Antibody mutations against a thioredoxin family protein

The target, a thioredoxin family protein from Bacteroidota: MTTEMLQLTLDATASSKAILVYFFSDHCAPCQSLRPKVDALLKEEFPQMKLMLIDSEKHPEVTAHFQVFANPTLLVYFEGHEHYRLSKYVSIPQLETAVERPYSLLFDN

The starting antibody Fv: VH: QVQLQQSGGGLVQPGGSMKIFCAASGFTNFPPYMDWVRQSPEKGLEWVAEIKKNYDNTETYYAESVKGRFTITRDDSKSRMSLQMNSLRAEDTGIYYCSGKRGRQIYWGQGTTVTVSS VL: DIQLTQTPLSLPVSLGDQASISCRSSQSVVSLYSSNSLHWYLQKPGQSPKLLIYKASNRASGVPDRFSGSGSGTDFTLKISSVEAEDLGVYFCSQRVSGLTFGGGTKLEIK

Antibody residues carry the prefix H: (heavy chain) or L: (light chain) and are numbered sequentially along each chain; target residues have no prefix. At the start, the heavy chain meets the target's Pro47–Gln48 loop, the nearby Lys43 and Lys50, and the tail around Asp108. The light chain rests on a helical patch formed by Ala40, Leu41 and Ile92, and both chains reach surrounding glutamates.

All structures and changes in binding described here are computed, not measured in a laboratory. Each mutant is made from, and compared with, the best design so far.

1. What happens when H:Y55L in CDR-H2 is paired with L:L32I in CDR-L1? The pair is predicted to weaken binding. H:Tyr55 originally lies against Lys50 and L:Leu32 against Ala40, but the mutant cannot be placed on the target with confidence. Losing the aromatic ring or moving the leucine's branch point could each spoil the fit. The starting design stays.

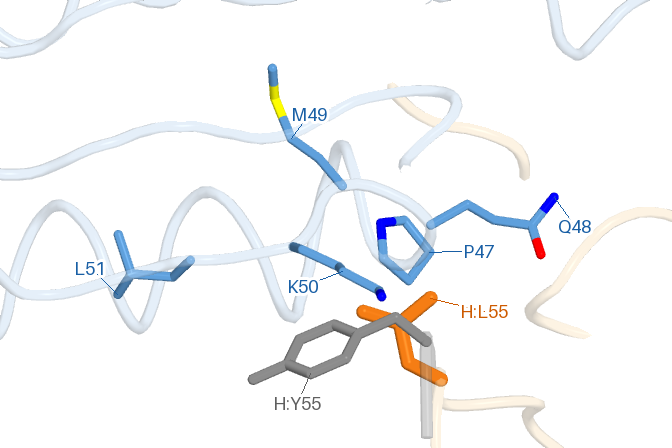
H:Y55L beside Pro47, Gln48 and Lys50, with the old side chain in gray, the new one in orange and target residues in blue. Throughout, dashed lines are the polar contacts of just the one model drawn; some don't hold up in repeat predictions, and the text doesn't count them.

2. How do H:P32Y, H:N54K and L:Y33S fare together? They are predicted to diminish binding and are set aside. Beforehand, H:Pro32 in CDR-H1 packs against Pro47 and Gln48, which H:Asn54 only grazes. L:Tyr33 covers Ala40, Leu41, Glu44, Glu45 and Ile92 and hydrogen-bonds to Glu45. Serine is probably too small to cover that patch, though no reliable pose emerges to show which mutation matters.

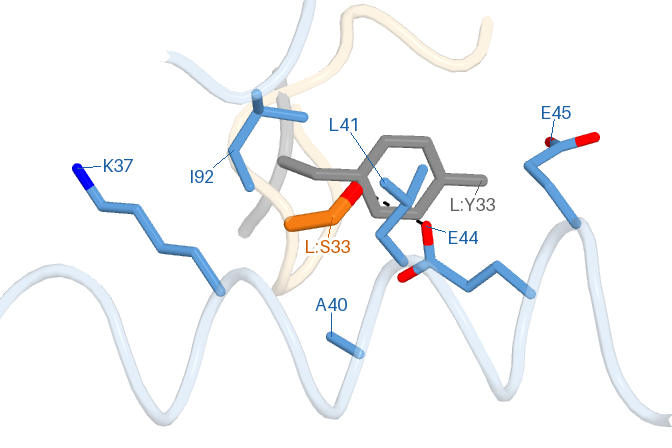
L:Y33S near Ala40, Leu41, Glu44, Glu45 and Ile92.

3. What about H:T28I, H:Y55V and L:Y33W? Weaker binding is predicted, with no dependable pose, so the starting design remains. H:Thr28 only brushes Asn109, whereas both tyrosines pack on the target. Valine offers Lys50 less surface, and tryptophan is bulkier than tyrosine and lacks its hydroxyl. Either could contribute.

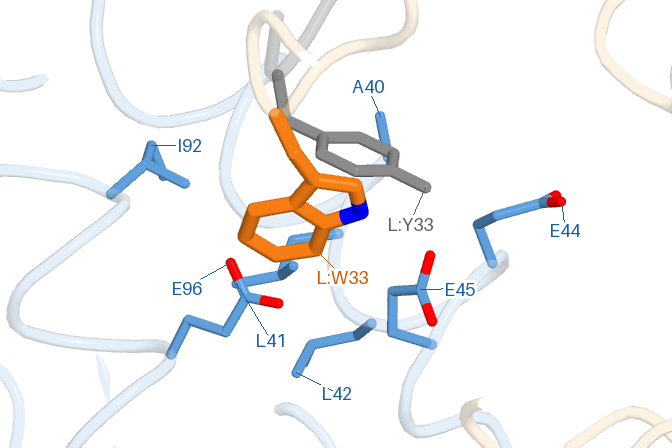
L:Y33W, laid onto the earlier design's pose, near Ala40, Leu41, Glu45 and Ile92.

4. What does L:Y33E do alone? It is predicted to weaken binding and is dropped. The mutant's position is uncertain, but the chemistry suggests a reason: a ring suited to Leu41 and Ile92 gives way to a negative charge beside Glu44 and Glu45.

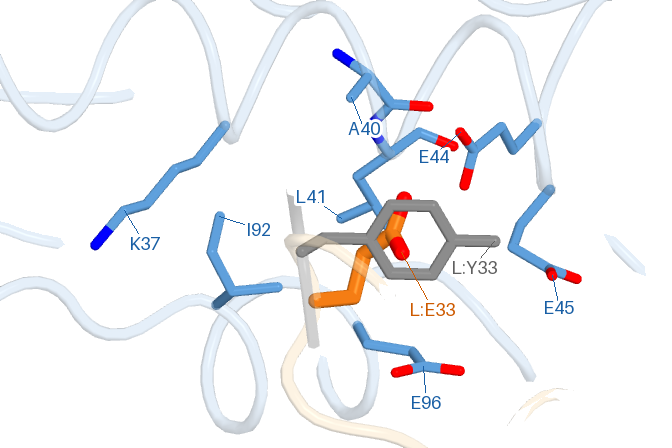
L:Y33E near Leu41, Glu44, Glu45 and Ile92.

5. How does binding respond to H:F27Y, H:K53H and L:K55H? It is predicted to diminish, and none is kept. H:Phe27 and H:Lys53 make only glancing contacts, while L:Lys55 in CDR-L2 forms salt bridges with Glu45 and Glu96. Shorter, mostly uncharged histidine is unlikely to replace these, although the mutant gives no trustworthy pose to confirm it.

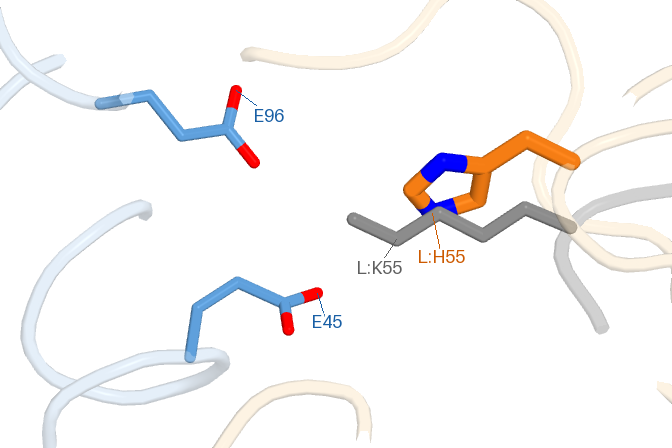
L:K55H beside Glu45 and Glu96.

6. What follows from H:T28K, H:P32D and H:G103L? The combination is predicted to boost binding and becomes the best design so far. Where threonine only brushed Asn109, H:Lys28 packs against Asp108 and Asn109 and hydrogen-bonds with Asn109 and the Leu106 backbone. H:Asp32 keeps proline's packing and adds a hydrogen bond to Gln48. In CDR-H3, H:Leu103 reaches Phe46, Tyr103 and Ser104, where glycine had no side chain to offer. The pose shifts, with H:Arg104 gaining a salt bridge to Glu96 and H:Lys101 losing its bond to the Glu44 backbone. No single mutation can take the credit.

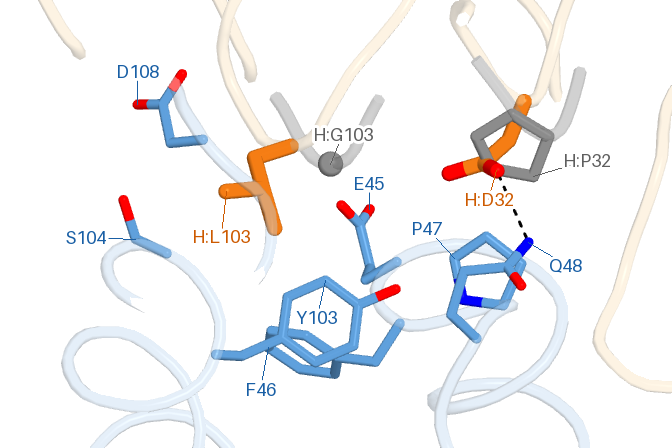
H:G103L and H:P32D with Phe46, Pro47, Gln48, Tyr103 and Ser104.

7. What is the effect of H:G26P, H:F27P and H:R102E? Predicted binding is essentially unchanged, so they are not adopted. H:Gly26 loses its backbone hydrogen bond to Asn109, and neither proline contacts the target steadily. H:Arg102 had a salt bridge with Asp108, whereas glutamate merely grazes Gln48. The antibody takes a different pose, which may offset these losses.

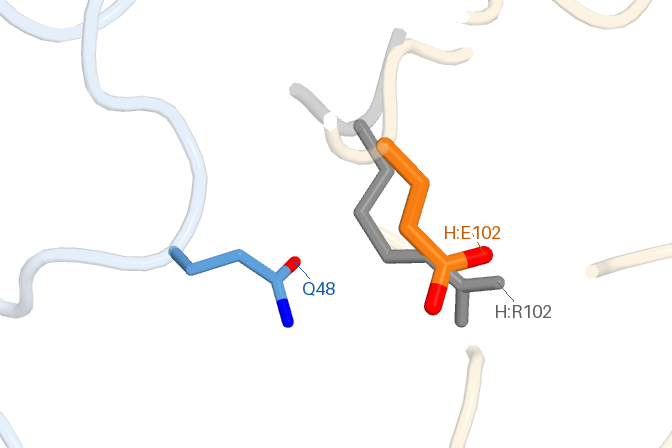
H:R102E near Gln48, with the old antibody laid onto the new pose.

8. How do H:D32F, H:Y55Q and H:R102Y compare? They are predicted to weaken binding sharply and are discarded. Phenylalanine cannot make H:Asp32's hydrogen bond to Gln48, and tyrosine cannot make H:Arg102's salt bridge to Asp108. Glutamine removes the ring that H:Tyr55 lays against Gln48 and Lys50. With no convincing pose, their separate effects are unknown.

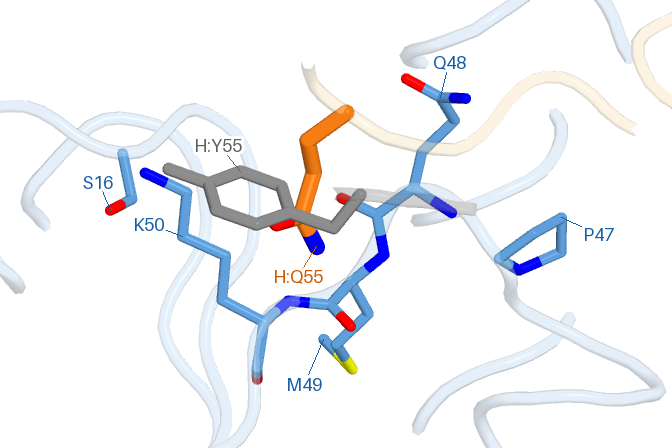
H:Y55Q near Pro47, Gln48, Met49 and Lys50.

9. What if H:Y55Q accompanies H:Y33H? Little change in binding is predicted, and the best design so far stands. H:Tyr33 bonded to the Lys43 backbone and packed on Glu44, but histidine hardly reaches either. H:Gln55 still packs on Gln48 and Lys50, exchanging a backbone bond with Pro47 for a bond to the Gln48 backbone. A new H:Lys52–Glu44 salt bridge may compensate for the light chain's lost L:Tyr33–Ile92 and L:Lys55–Glu45 contacts.

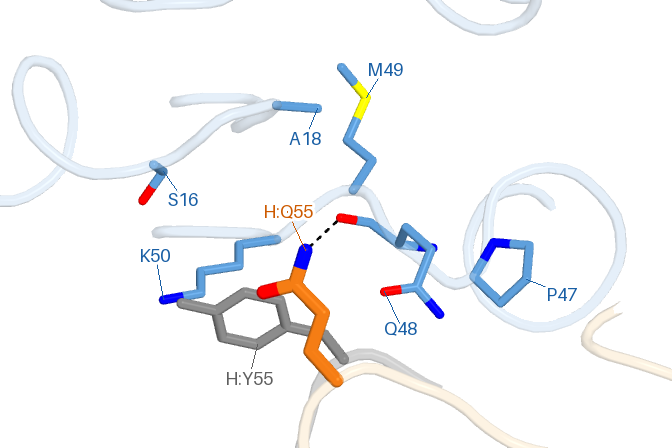
H:Y55Q with Pro47, Gln48 and Lys50.

10. And H:Y55Q by itself? It is predicted to diminish binding, so tyrosine stays. Glutamine packs on Gln48 and Lys50 and hydrogen-bonds to the backbones of Ala18 and Gln48, but the backbone bond with Pro47 disappears. The new bonds apparently do not repay the loss of that bond and the ring, although the previous mutant shows that the cost depends on context.

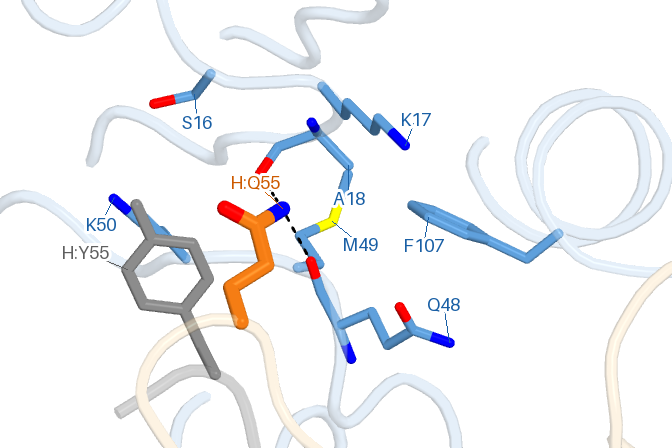
H:Y55Q with Ala18, Gln48 and Lys50.

11. What does H:K101N in CDR-H3 do? It leaves predicted binding about level and is not carried forward. Lysine's salt bridge with Glu45 is replaced, in a different pose, by a hydrogen bond to the Lys43 backbone and packing on Pro47. This positive charge therefore seems replaceable.

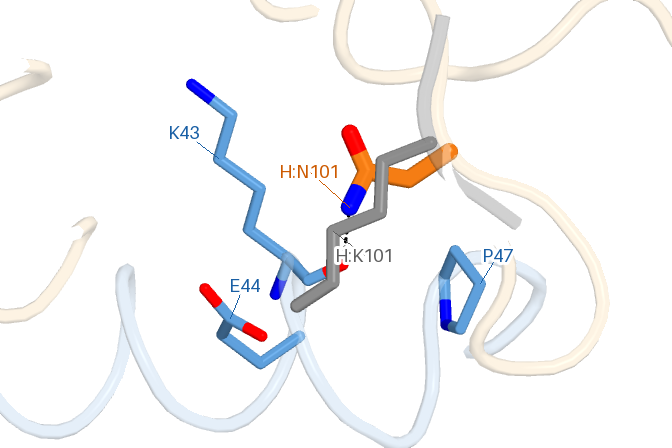
H:K101N near Lys43, Glu44 and Pro47, with the old antibody laid onto the new pose.

12. How does the pairing of H:N54V and L:Y33H fare? Binding is predicted to weaken, and both are dropped. H:Asn54 packed on Pro47, which valine scarcely reaches. L:His33 retains Ala40 and Leu41 and hydrogen-bonds to Glu44, but gives up Ile92 and Glu45. The smaller ring may leave too much uncovered, even though H:Asp32 gains a hydrogen bond to Tyr103.

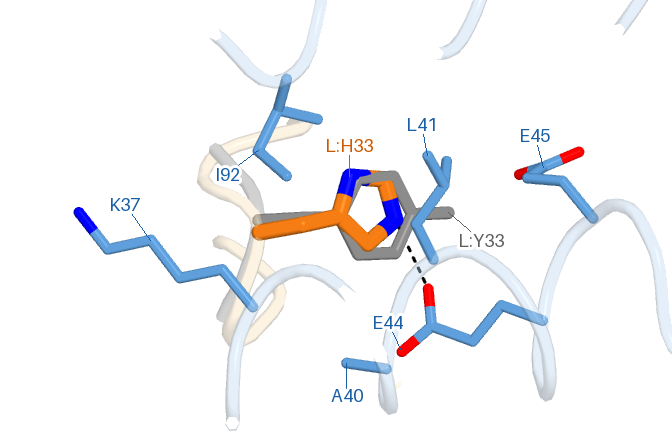
L:Y33H with Ala40, Leu41, Glu44, Glu45 and Ile92.

13. What comes of H:R104F with L:Y33L? These mutations are predicted to diminish binding and are not retained. H:Phe104 packs on Glu100 in place of arginine's salt bridges to Glu96 and Glu100. L:Leu33 contacts Lys37, Ala40, Leu41 and Ile92 but loses Glu44 and the hydrogen bond to Glu45. Both trade polar interactions for nonpolar packing, which may suit this acidic surface poorly.

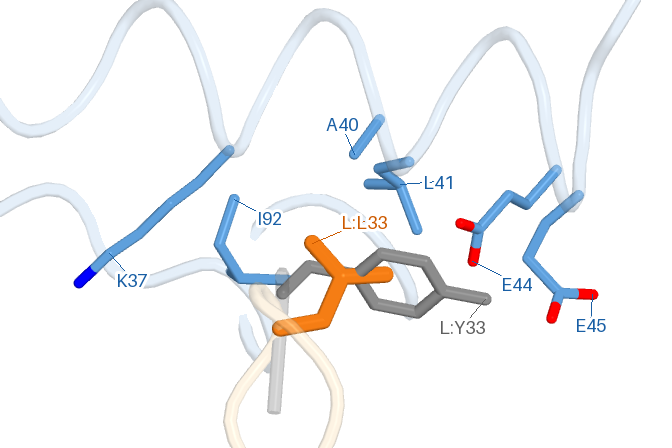
L:Y33L with Lys37, Ala40, Leu41, Glu45 and Ile92.

14. What happens with H:D32T alone? It is predicted to strengthen binding greatly and becomes the best design so far. Threonine keeps the Pro47 packing and the Gln48 hydrogen bond, though it no longer packs on Gln48. H:Lys28 and H:Asn29 gain backbone-to-backbone bonds with Asn109, and H:Asn29 also bonds to the Leu106 backbone. The H:Arg102–Asp108 salt bridge goes, as does packing of H:Asn54 on Pro47 and H:Leu103 on Ser104. A small, uncharged hydrogen-bonding group plausibly lets CDR-H1 settle against the acidic tail.

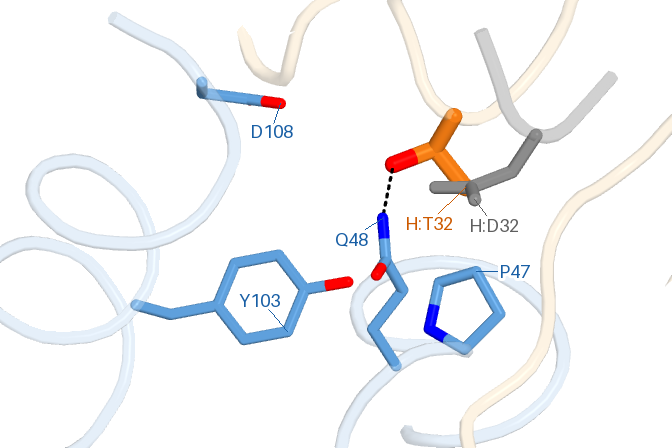
H:D32T with Pro47, Gln48, Tyr103 and Asp108.

15. What is the result of H:N54I? A large drop in binding is predicted, so asparagine stays. Isoleucine packs on Pro47, which asparagine now only grazes, while H:Tyr55 gains a bond to the Gln48 backbone and H:Leu103 reaches Glu100. However, hydrogen bonds to the target backbone vanish between H:Asn29 and Asn109, H:Tyr33 and Glu44, and H:Lys52 and Lys43. Asparagine may help by holding its neighbors in position.

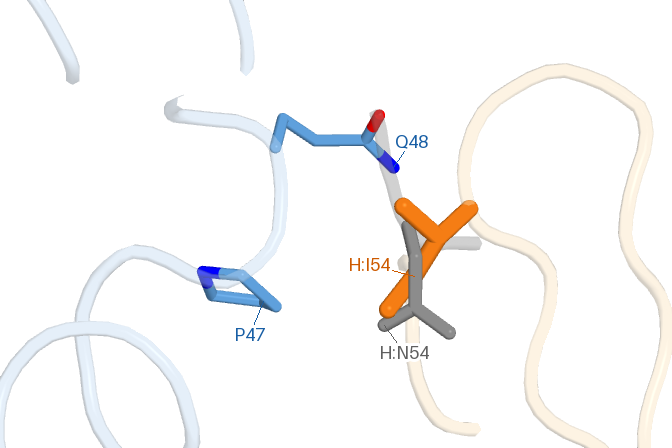
H:N54I beside Pro47 and Gln48.

16. How do H:K53S and L:Y33M perform? Together they are predicted to diminish binding markedly, and neither is kept. H:Lys53 packed on Gln48, whereas serine just brushes Lys50. L:Met33 keeps Leu41, Glu44 and Ile92 but loses Ala40 and Glu45. The pose shifts, and H:Lys28 and H:Asn29 lose their backbone bonds to the tail. New contacts, including an H:Glu50–Lys43 salt bridge, apparently cannot make up for this.

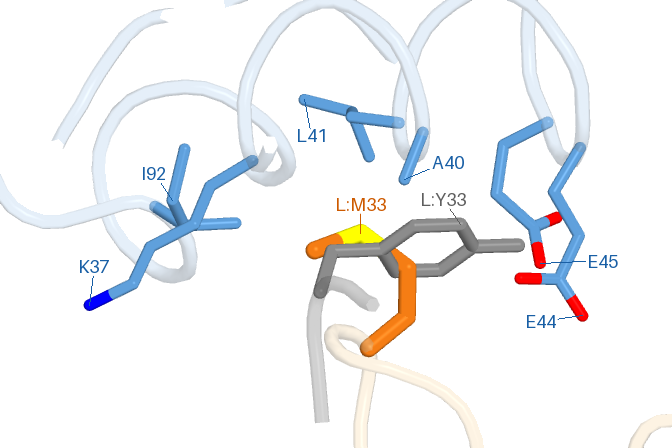
L:Y33M with Ala40, Leu41, Glu44, Glu45 and Ile92.

17. What do H:F30L and H:R104H do together? They are predicted to boost binding, and both are kept. H:Phe30 had no steady contact, and leucine only grazes Phe107. H:His104 packs on Glu100 instead of forming a salt bridge. H:Thr32 gains hydrogen bonds to Tyr103 and Asp108, while H:Arg102 loses its Asp108 packing and its bond to the Asn109 backbone, and H:Leu103 leaves Phe46. The benefit may come indirectly, through the seating of CDR-H1, and cannot be assigned to either mutation.

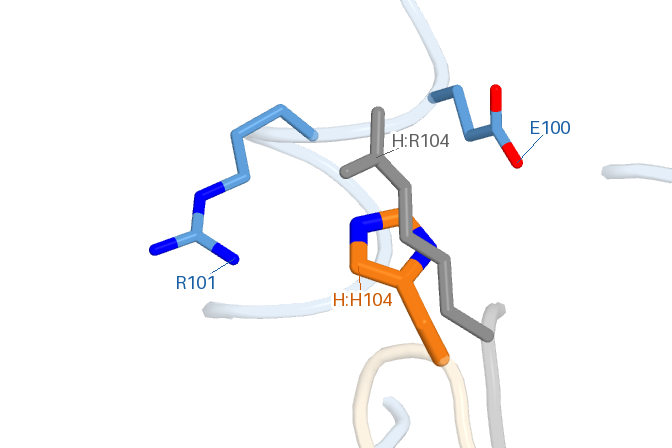
H:R104H near Glu100 and Arg101, with the old antibody laid onto the new pose.

The best design overall carries H:T28K, H:F30L, H:P32T, H:G103L and H:R104H. It has a confidently modelled interface and is predicted to bind far more strongly than the starting design.

Its sequence: VH: QVQLQQSGGGLVQPGGSMKIFCAASGFKNLPTYMDWVRQSPEKGLEWVAEIKKNYDNTETYYAESVKGRFTITRDDSKSRMSLQMNSLRAEDTGIYYCSGKRLHQIYWGQGTTVTVSS VL: DIQLTQTPLSLPVSLGDQASISCRSSQSVVSLYSSNSLHWYLQKPGQSPKLLIYKASNRASGVPDRFSGSGSGTDFTLKISSVEAEDLGVYFCSQRVSGLTFGGGTKLEIK

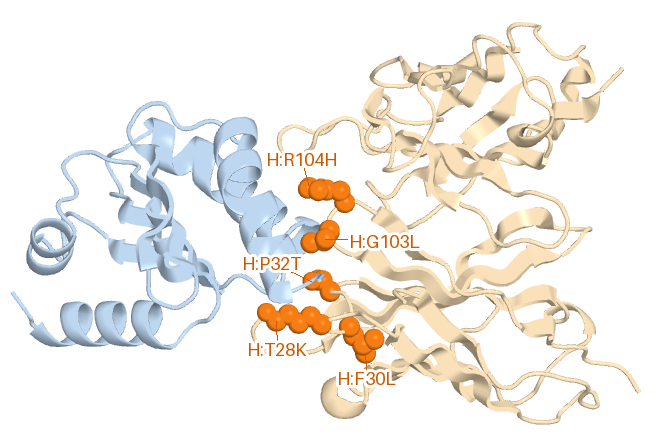
The final complex, with the target in pale blue, the antibody in pale orange and side chains that differ from the start as orange spheres.

What does this target want from a binder? The predictions favor a heavy chain that holds both the Pro47–Gln48 loop and the tail. The clearest preference is for small, neutral threonine at position H:32, hydrogen-bonding to Gln48, Tyr103 and Asp108. H:Lys28, H:Asn29 and H:Leu103 secure the tail through backbone bonds and packing, while H:Tyr33 and H:Lys52 bond to the backbone at Glu44 and Lys43. CDR-H2 does best with polar H:Asn54 and aromatic H:Tyr55, the latter lying along Gln48 to Lys50.

On the light chain, the predictions favor L:Tyr33 over Ala40, Leu41 and Ile92, and positively charged L:Lys55 facing Glu96. Every mutant replacing L:Tyr33 has weaker predicted binding, though only glutamate is tested alone. Salt bridges from CDR-H3 appear more negotiable. The changes to avoid are a negative charge at L:33, a branched hydrophobic residue at H:54 and, less certainly, a bulky aromatic at H:32, along with any local gain that costs the surrounding backbone hydrogen bonds.